Mutating an antibody Fv against a Pseudomonas thioredoxin

A tryptophan, set in a loop just ahead of two prolines, was the most distinctive residue of the site on this target, a thioredoxin from an unclassified Pseudomonas. The binder was an antibody Fv, with chains VH and VL. All structures here were modeled, so every effect on binding is a prediction and none was measured.

Target sequence: MPLIPVHGLSDLRELLESTRRQHPSLLLVGSQQWPPCVELQPKIALLATVLPEIRFYAFNVDDYEEDFLHIPLMELFSARQIKYLPSQVLLPCNGEARVISTANVQEIEQELADMH

Starting design: VH: DVQLQESGPSLVKPSQTLSLTCSVTGDSIEFSPWSWIRKFPGNRLEYMGYVNDEEHLFYNPSLKSRISITRDTSKNQYYLDLNSVTTEDTATYYCANYTLKYWGQGTLVTVSA VL: DIVLTQSPATLSVTPGNSVSLSCRASQSIGNHLHWYQQKSHESPRLLIKFASTLLSGIPSRFSGSGSGTDFTLSINSVETEDFGMYFCQQGLKFPYTFGGGTKLEIK

The two are predicted to dock like this:
């Protein structure tokens, strides 16, 4: 299953602020202009093929580099402690979005396995 | 509008530490990596490294333990320290964002006895 | 480190003529090749990202092509404000590296 692109701040905000979701999910926040993000994305895409119960989203900050929406994006990131590129955000079925501190795929898989 | 500006001494003696500040306006340094680049006489550009935070940073191996890049998010500034400089560190120093789209104006630092 | 070799080192052109600048990478970098212009007393200016994507505000006479190891910056009908240095930069792996530059000068 490919990563589901998140377009626009409205959809991103809804995804991050919801505390009830039908599927446990992972949001990958990154840039195609940043090597650590480029290295991680195919590994997460592979993980998505073996975990079909998990919804995998991607938000690409490149689309907002020159937009007046840049300031509202930074405010949203601050509220959710999204402070690195890439950032991996766990979205449990019930509960708050949580940024995880690892970009290691095995550790991400374990975090997803522990999420309920 | 994003603006970056380098500041610091223009002359440093050999064996001393070169210390520069990049002041950023129009964007927060908290949420992304920020870079230092230098341009030597003869038009050779060298990527020195970046800082996102203390655990998400990179230093060019050519500079090894001589380089430190730090930040102060409350001032929206980030810093370059280059230890034990020689005349070969004479260059124009630039700060830039992580995509290398926004650059400071550059500051020439001369290392001379 | 990935070495970028730019050629020629200097390119003399009469305004109105078209030119092509070459950048060759020591190993494949896909499309992770970016082009900069630097005029005297100015900072580098990003012209093209990802080999062929023109930045907003850059004149359409600039274009880029290539992938893998061989890349070209083309300037159709050079204007007097185009003279200066041109650098390529790979953005695939740290440390980022730059080519040695091509000086575009009036013939």
């Amino acid at each position: 299953m490919p990563l589901i692109p998140v377009h626009g701040l409205s959809d991103l905000r809804e995804l991050l602020e919801s505390t009830r979701r039908q599927h446990p999910s992972l949001l990958l926040v990154g840039s195609q202009q940043w090597p650590p993000c480029v290295e991680l994305q195919p590994k997460i895409a592979l993980l998505a093929t073996v975990l079909p119960e998990i919804r995998f989203y991607a938000f690409n900050v490149d689309d907002y580099e020159e937009d007046f929406l840049h300031i509202p994006l930074m405010e949203l990131f601050s509220a959710r402690q999204i402070k690195y590129l890439p950032s991996q955000v766990l979205l449990p079925c019930n509960g708050e979005a949580r940024v995880i501190s690892t970009a290691n795929v095995q550790e991400i898989e374990q975090e997803l396995a522990d999420m309920h | 509008d994003v603006q970056l500006q380098e500041s610091g001494p223009s002359l440093v003696k050999p064996s001393q530490t070169l210390s520069l500040t990049c002041s950023v306006t129009g964007d927060s340094i908290e949420f992304s990596p920020w870079s230092w680049i230098r341009k030597f006489p003869g038009n050779r550009l060298e990527y020195m490294g970046y800082v996102n935070d203390e655990e998400h940073l990179f230093y060019n191996p050519s500079l090894k333990s001589r380089i430190s890049i730090t930040r102060d998010t409350s001032k929206n500034q980030y810093y370059l320290d280059l230890n034990s400089v020689t005349t070969e560190d004479t260059a124009t120093y630039y700060c830039a964002n992580y995509t290398l789209k926004y650059w400071g104006q550059g500051t020439l630092v001369t290392v001379s006895a | 480190d990935i070495v970028l070799t730019q050629s020629p080192a200097t390119l003399s052109v009469t305004p109105g003529n078209s030119v092509s600048l070459s950048c060759r990478a020591s190993q494949s970098i896909g499309n992770h090749l970016h082009w900069y212009q630097q005029k005297s007393h100015e900072s580098p200016r990003l012209l093209i990202k990802f080999a062929s994507t023109l930045l907003s505000g850059i004149p359409s006479r600039f274009s880029g092509s290539g992938s893998g190891t061989d890349f070209t910056l083309s300037i159709n009908s050079v204007e007097t404000e185009d003279f200066g240095m041109y650098f390529c930069q790979q953005g695939l792996k740290f440390p980022y590296t730059f080519g040695g530059g091509t000086k575009l000068e009036i013939k």

Numbering runs sequentially along each chain and follows no antibody scheme. Binder residues carry a VH or VL label, and unlabeled residues belong to the target.

In the starting model, the tryptophan, W34, was surrounded by VH P33, VH Y50, VH Y98, VL F94 and VL Y96. CDR-H1 and CDR-H2 met the loop containing K83, Y84 and L85, while VH F31 also lay against the helical residues M74 and S78. Each round modified the running best, initially the starting design, and was compared with it.

Round 1. The binder was modified through VH N52Q, and its predicted affinity for the target rose. In CDR-H2, the asparagine had hydrogen-bonded to the backbone of K83 and L85 and rested against Y84. Glutamine kept only the bond to L85. It carries the same amide on a longer side chain, which may have reached that backbone with better geometry, but the contacts alone did not explain the gain. The mutation was carried forward.

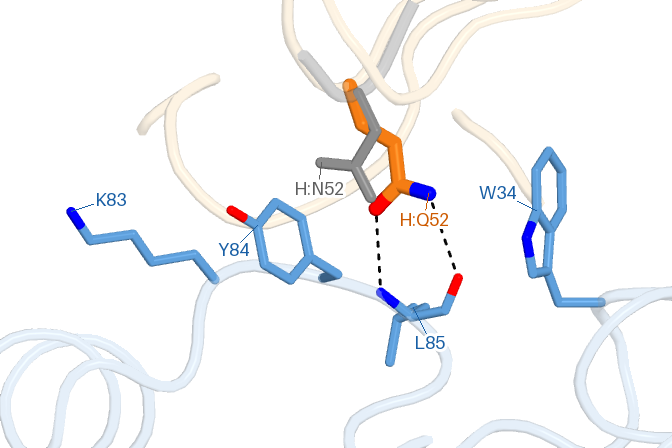
VH N52Q near target W34, K83, Y84 and L85, with the old side chain in gray, the new one in orange and target residues in blue. Here and below, any dashes link polar atoms that lie close in one sampled model; the discussion ignores those that don't recur across predictions.

Round 2. The VL F50M variant's affinity was estimated to be higher than that of the running best. The CDR-L2 phenylalanine had lain against Q32 and Q33, whereas methionine touched only Q33. Elsewhere, VH Y98 lost contact with S31, and VL H32 with V38. A flexible side chain may have suited this polar loop better than a rigid ring, although no new contact accounted for the improvement. VL M50 joined VH Q52 in the running best.

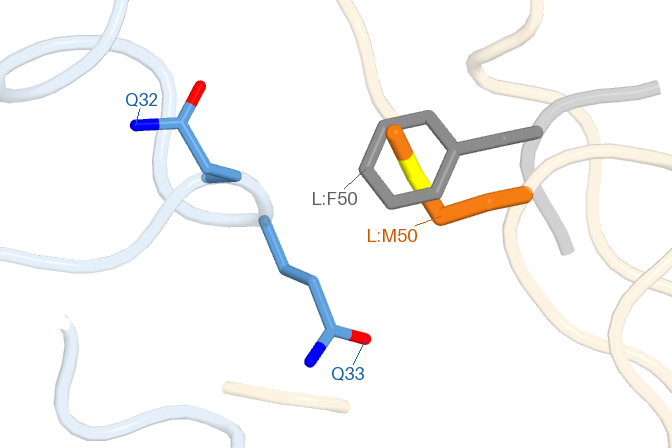
VL F50M beside target Q32 and Q33.

Round 3. With VH Y50G, predicted binding was essentially unaffected. The CDR-H2 tyrosine had packed against W34, and glycine made no stable contact with the target. However, VH F58 now met W34 and P36, and VH Y98 regained S31. The tyrosine therefore seemed dispensable, perhaps because the surrounding rings could settle around the gap. The running best did not change.

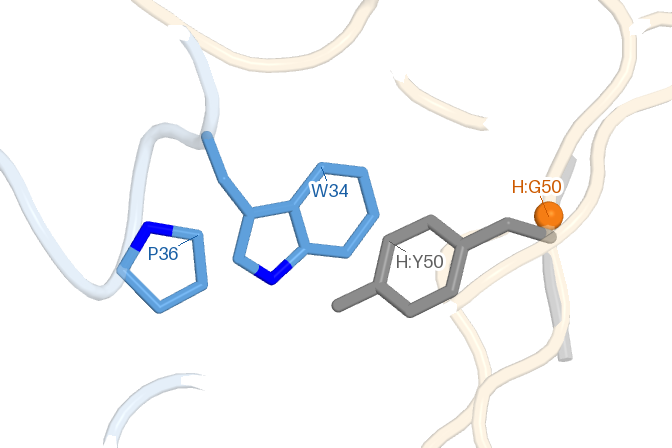
VH Y50G with target W34 and P36.

Round 4. Modeled binding strength for the VH P33S/Y98G variant was far lower than for the running best. The proline in CDR-H1 and the tyrosine in CDR-H3 had each contacted both W34 and L85. Serine kept only W34, and glycine hardly reached it. The binder shifted on the target, gaining a backbone hydrogen bond from VH S32 to K83 but losing the bond from VH D27 to H70. Loss of nonpolar packing was a plausible cause, though this round could not divide the blame between the mutations. Both were discarded.

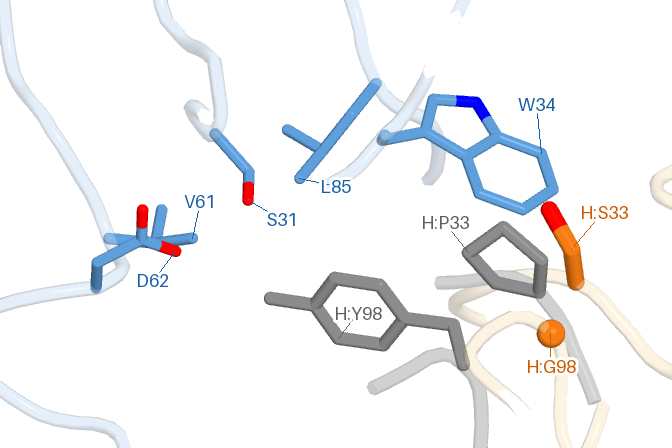
VH P33S/Y98G among target S31, W34, V61, D62 and L85.

Round 5. VH S32D was introduced, and predicted affinity held steady. The CDR-H1 serine had only grazed K83, whereas aspartate hydrogen-bonded to H70. A salt bridge formed between VH K101 and E66, while the one between VH E30 and K83 disappeared. These polar gains and losses may have roughly canceled, and the serine was retained.

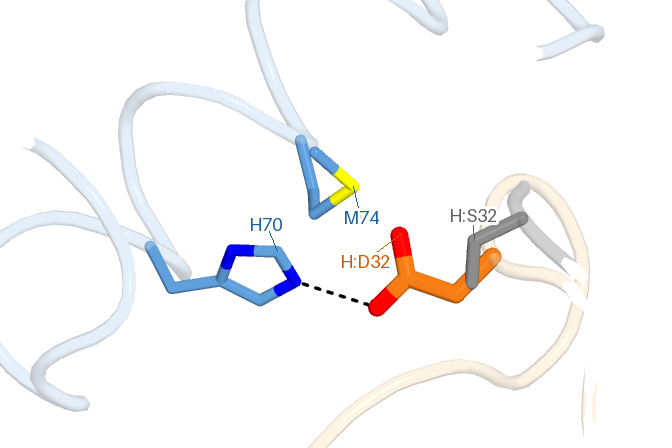
VH S32D near target H70 and M74.

Round 6. The VH D53G/Y98L variant's affinity was estimated to be far below that of the running best. VH D53, in CDR-H2, had been at the fringe of Y84, and VH Y98 had packed against W34 and L85. The variant could not be placed confidently on the target, so its contacts could not be read. Leucine may have been a poor substitute for a broad ring, but glycine could also have loosened CDR-H2. Neither mutation was kept.

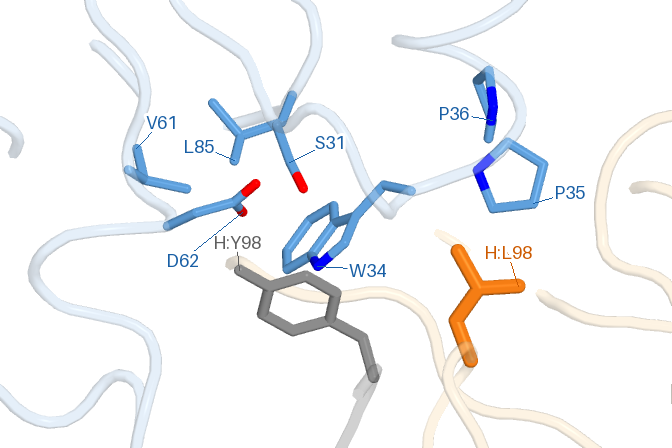
VH Y98L with target W34, L85 and nearby residues.

Round 7. As for VH Y50W, computed binding was about the same. Tryptophan lay against W34 as tyrosine had, and VH K101 lost a salt bridge to E65. The position apparently had room for a larger aromatic ring but offered no reward for it, so tyrosine stayed.

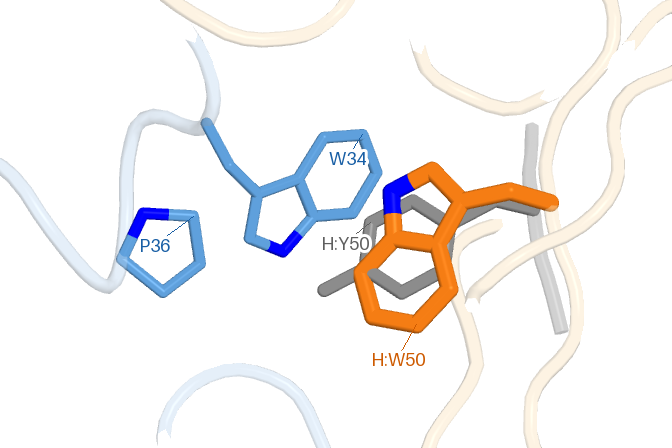
VH Y50W next to target W34 and P36.

Round 8. Predicted binding for the VH Y98A variant was far weaker than for the running best. Cutting back the ring that had spanned W34 and L85 left no reliable model of the complex. This single mutation isolated the tyrosine's importance, which probably came from covering both hydrophobic side chains at once. Its loss might thus have been enough to explain rounds 4 and 6, although the accompanying mutations were not thereby shown to be harmless. The tyrosine was retained.

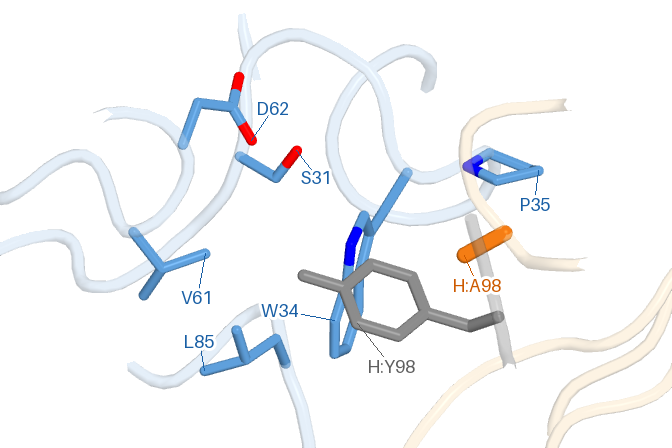
VH Y98A with target W34, L85 and their surroundings.

Round 9. The binder was altered through VH Y50I, and its predicted affinity fell sharply. Isoleucine still touched W34, and VH F58 met W34 and P36 as it had with glycine. However, VL F94 lost W34, VL M50 lost Q33, and VH K101 lost its salt bridge to E65. Since glycine had been tolerated, the missing ring was an unlikely explanation. More plausibly, the branched side chain disturbed how its neighbors fitted around the tryptophan. The mutation was dropped.

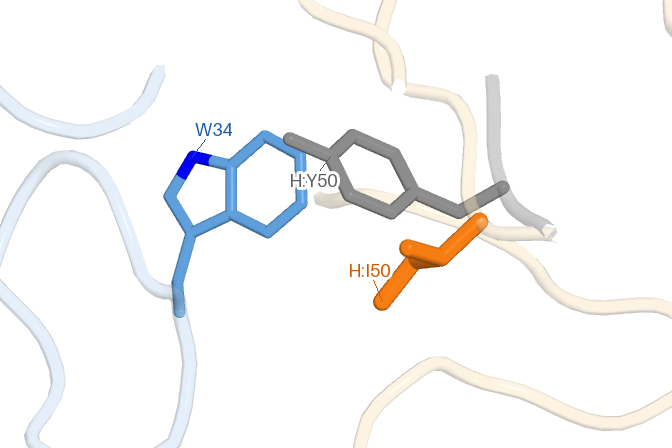
VH Y50I at target W34, with the old binder superimposed on the new pose.

Round 10. The VL S56T variant's estimated affinity was close to that of the running best. Serine and threonine alike only brushed E66 from CDR-L2. An extra methyl group at the rim of the interface presumably had little to act on, and the running best stood.

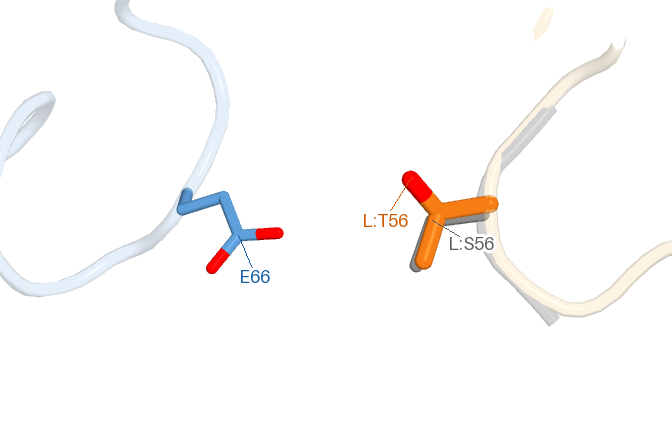
VL S56T near target E66.

Round 11. With VL F94W, predicted binding suffered greatly. The CDR-L3 phenylalanine had lain across W34, P35 and P36, a good match for a flat nonpolar ring, but tryptophan kept only P35. VH Y98 also left W34 and hydrogen-bonded to D62, and the salt bridges to K83 and E65 were lost. The larger ring probably could not fit the same space without rearranging the interface. It was not adopted.

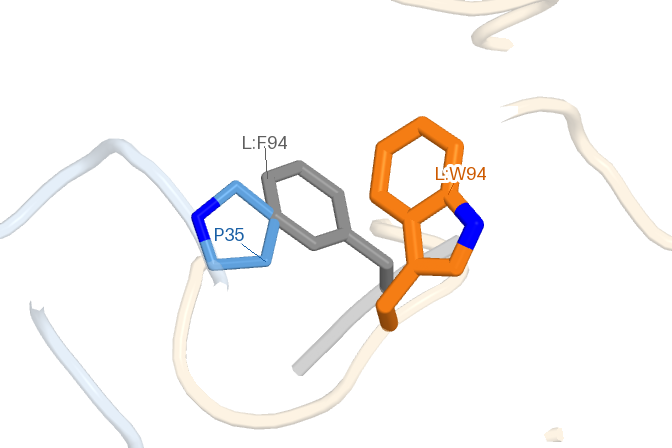
VL F94W beside target P35, with the old binder overlaid on the new pose.

Round 12. Modeled binding strength for the VH Y50H variant was lower than for the running best. Histidine still packed against W34, and VL H32 regained V38, so the contacts did not explain the decline. A small polar ring may have been costly to bury here, a cost that glycine would have avoided and that the larger rings could have offset through packing. Tyrosine remained.

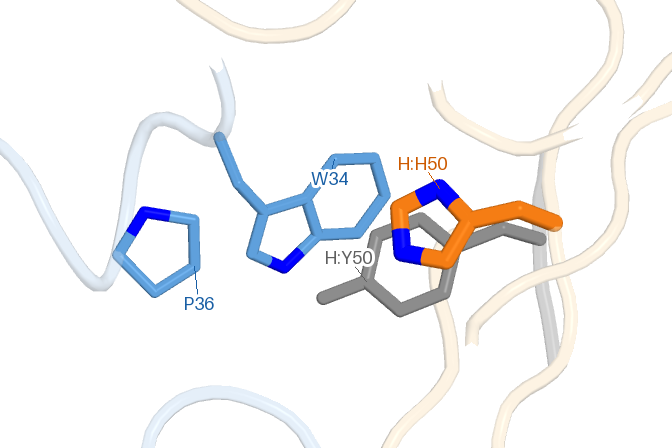
VH Y50H with target W34 and P36.

Round 13. VH S32G/H56R was introduced, and predicted affinity rose. Where serine had barely reached K83, glycine formed a backbone-to-backbone hydrogen bond with it. In CDR-H2, arginine preserved the histidine's packing against Y84 and added a hydrogen bond to the backbone of S101. The salt bridge from VH E30 to K83 was lost. Glycine's flexibility and arginine's reach could each have helped, but neither was tested alone. Both were carried forward.

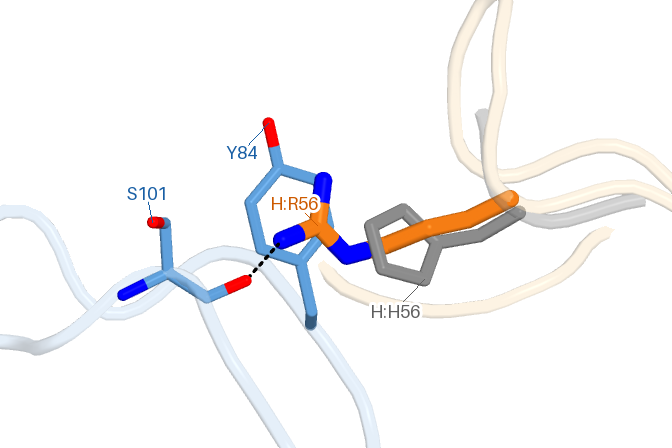
VH H56R with target Y84 and S101.

Round 14. The VH Q52V/D53V variant's affinity was estimated to be far lower than that of the running best. By this stage both original residues lay against Y84, with VH Q52 hydrogen-bonded to the L85 backbone and VH D53 to Y84 itself. The variant yielded no trustworthy pose. Valine side chains cannot make either bond, which suggested a cause without showing which mutation mattered more. The pair was discarded.

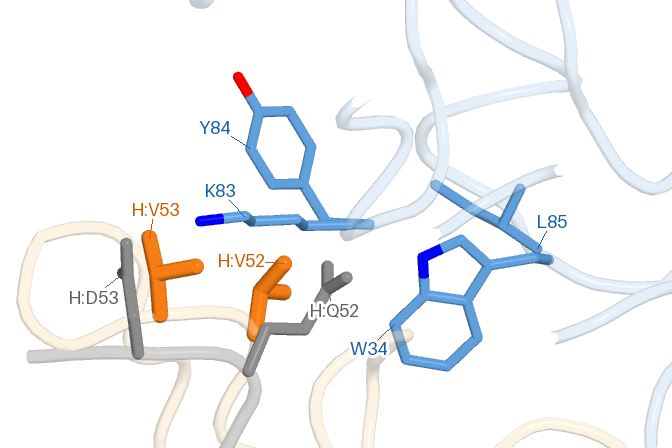
VH Q52V/D53V near target W34, K83, Y84 and L85.

Round 15. When VL F94W was made in the current running best, predicted binding again suffered heavily. Phenylalanine's contacts with W34, P35 and P36 gave way to a glancing touch on P35. VH Y98 once more lost W34, VH P33 lost L85, and VH D53 lost its bond to Y84. A similar disruption in two backgrounds strengthened the inference that tryptophan was too bulky here, and phenylalanine stayed.

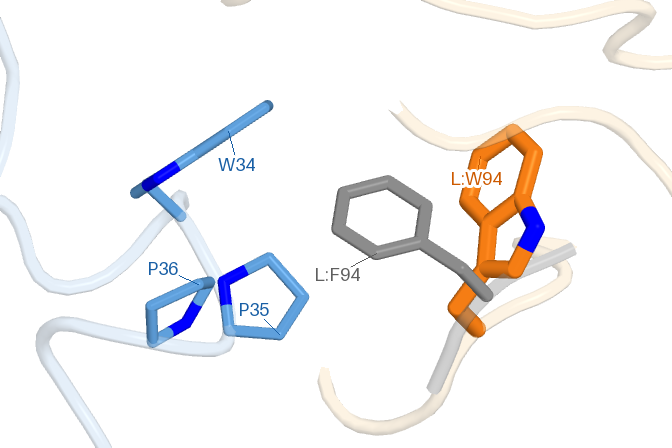
VL F94W with target W34, P35 and P36.

Round 16. Predicted binding for the VH Q52V variant was far weaker than for the running best. Glutamine had packed against Y84 and bonded to the L85 backbone, and with valine no dependable pose emerged. This mutation alone was thus sufficient for a loss like that in round 14, leaving the effect of VH D53V unknown. Asparagine and glutamine had both reached the target backbone, suggesting that the position needed a hydrogen-bonding side chain. Glutamine was retained.

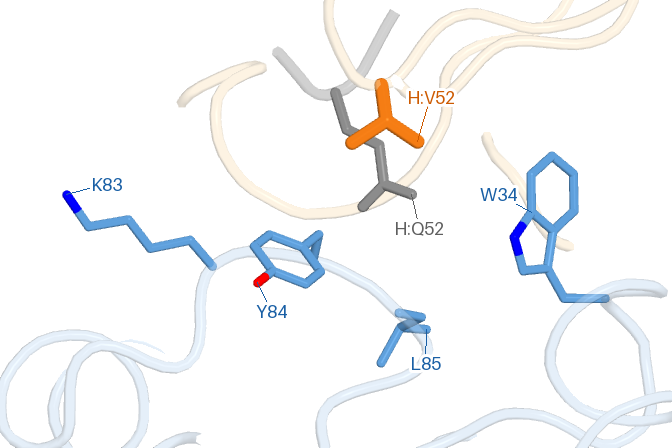
VH Q52V near target W34, K83, Y84 and L85.

The best design overall came from round 13 and combined VH S32G/N52Q/H56R with VL F50M. Its interface was modeled with confidence, and it was predicted to bind far better than the starting design.

Final design: VH: DVQLQESGPSLVKPSQTLSLTCSVTGDSIEFGPWSWIRKFPGNRLEYMGYVQDEERLFYNPSLKSRISITRDTSKNQYYLDLNSVTTEDTATYYCANYTLKYWGQGTLVTVSA VL: DIVLTQSPATLSVTPGNSVSLSCRASQSIGNHLHWYQQKSHESPRLLIKMASTLLSGIPSRFSGSGSGTDFTLSINSVETEDFGMYFCQQGLKFPYTFGGGTKLEIK

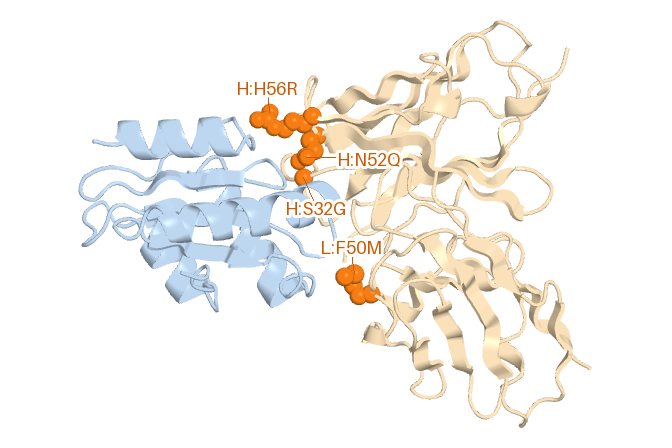
The final complex, with the target in pale blue, the binder in pale orange and side chains that differ from the start as orange spheres.

The predictions favored a binder that enclosed W34 with well-fitted rings: tyrosine at VH 98, spanning W34 and L85, and phenylalanine at VL 94, covering W34, P35 and P36. VH P33 shared this patch, though it was never changed alone. VH 50 accepted tyrosine, tryptophan or glycine, and at VL 50 methionine was preferred to phenylalanine beside Q33.

Along the loop from K83 to L85, the predictions favored hydrogen bonds to the target backbone. Glutamine did best of the residues tried at VH 52, and glycine at VH 32 helped as a pair with arginine at VH 56, which reached S101. Peripheral salt bridges came and went without tracking predicted affinity. The changes to avoid were removing the VH 98 ring, enlarging VL 94 to tryptophan, putting valine at VH 52, and putting isoleucine or, less severely, histidine at VH 50.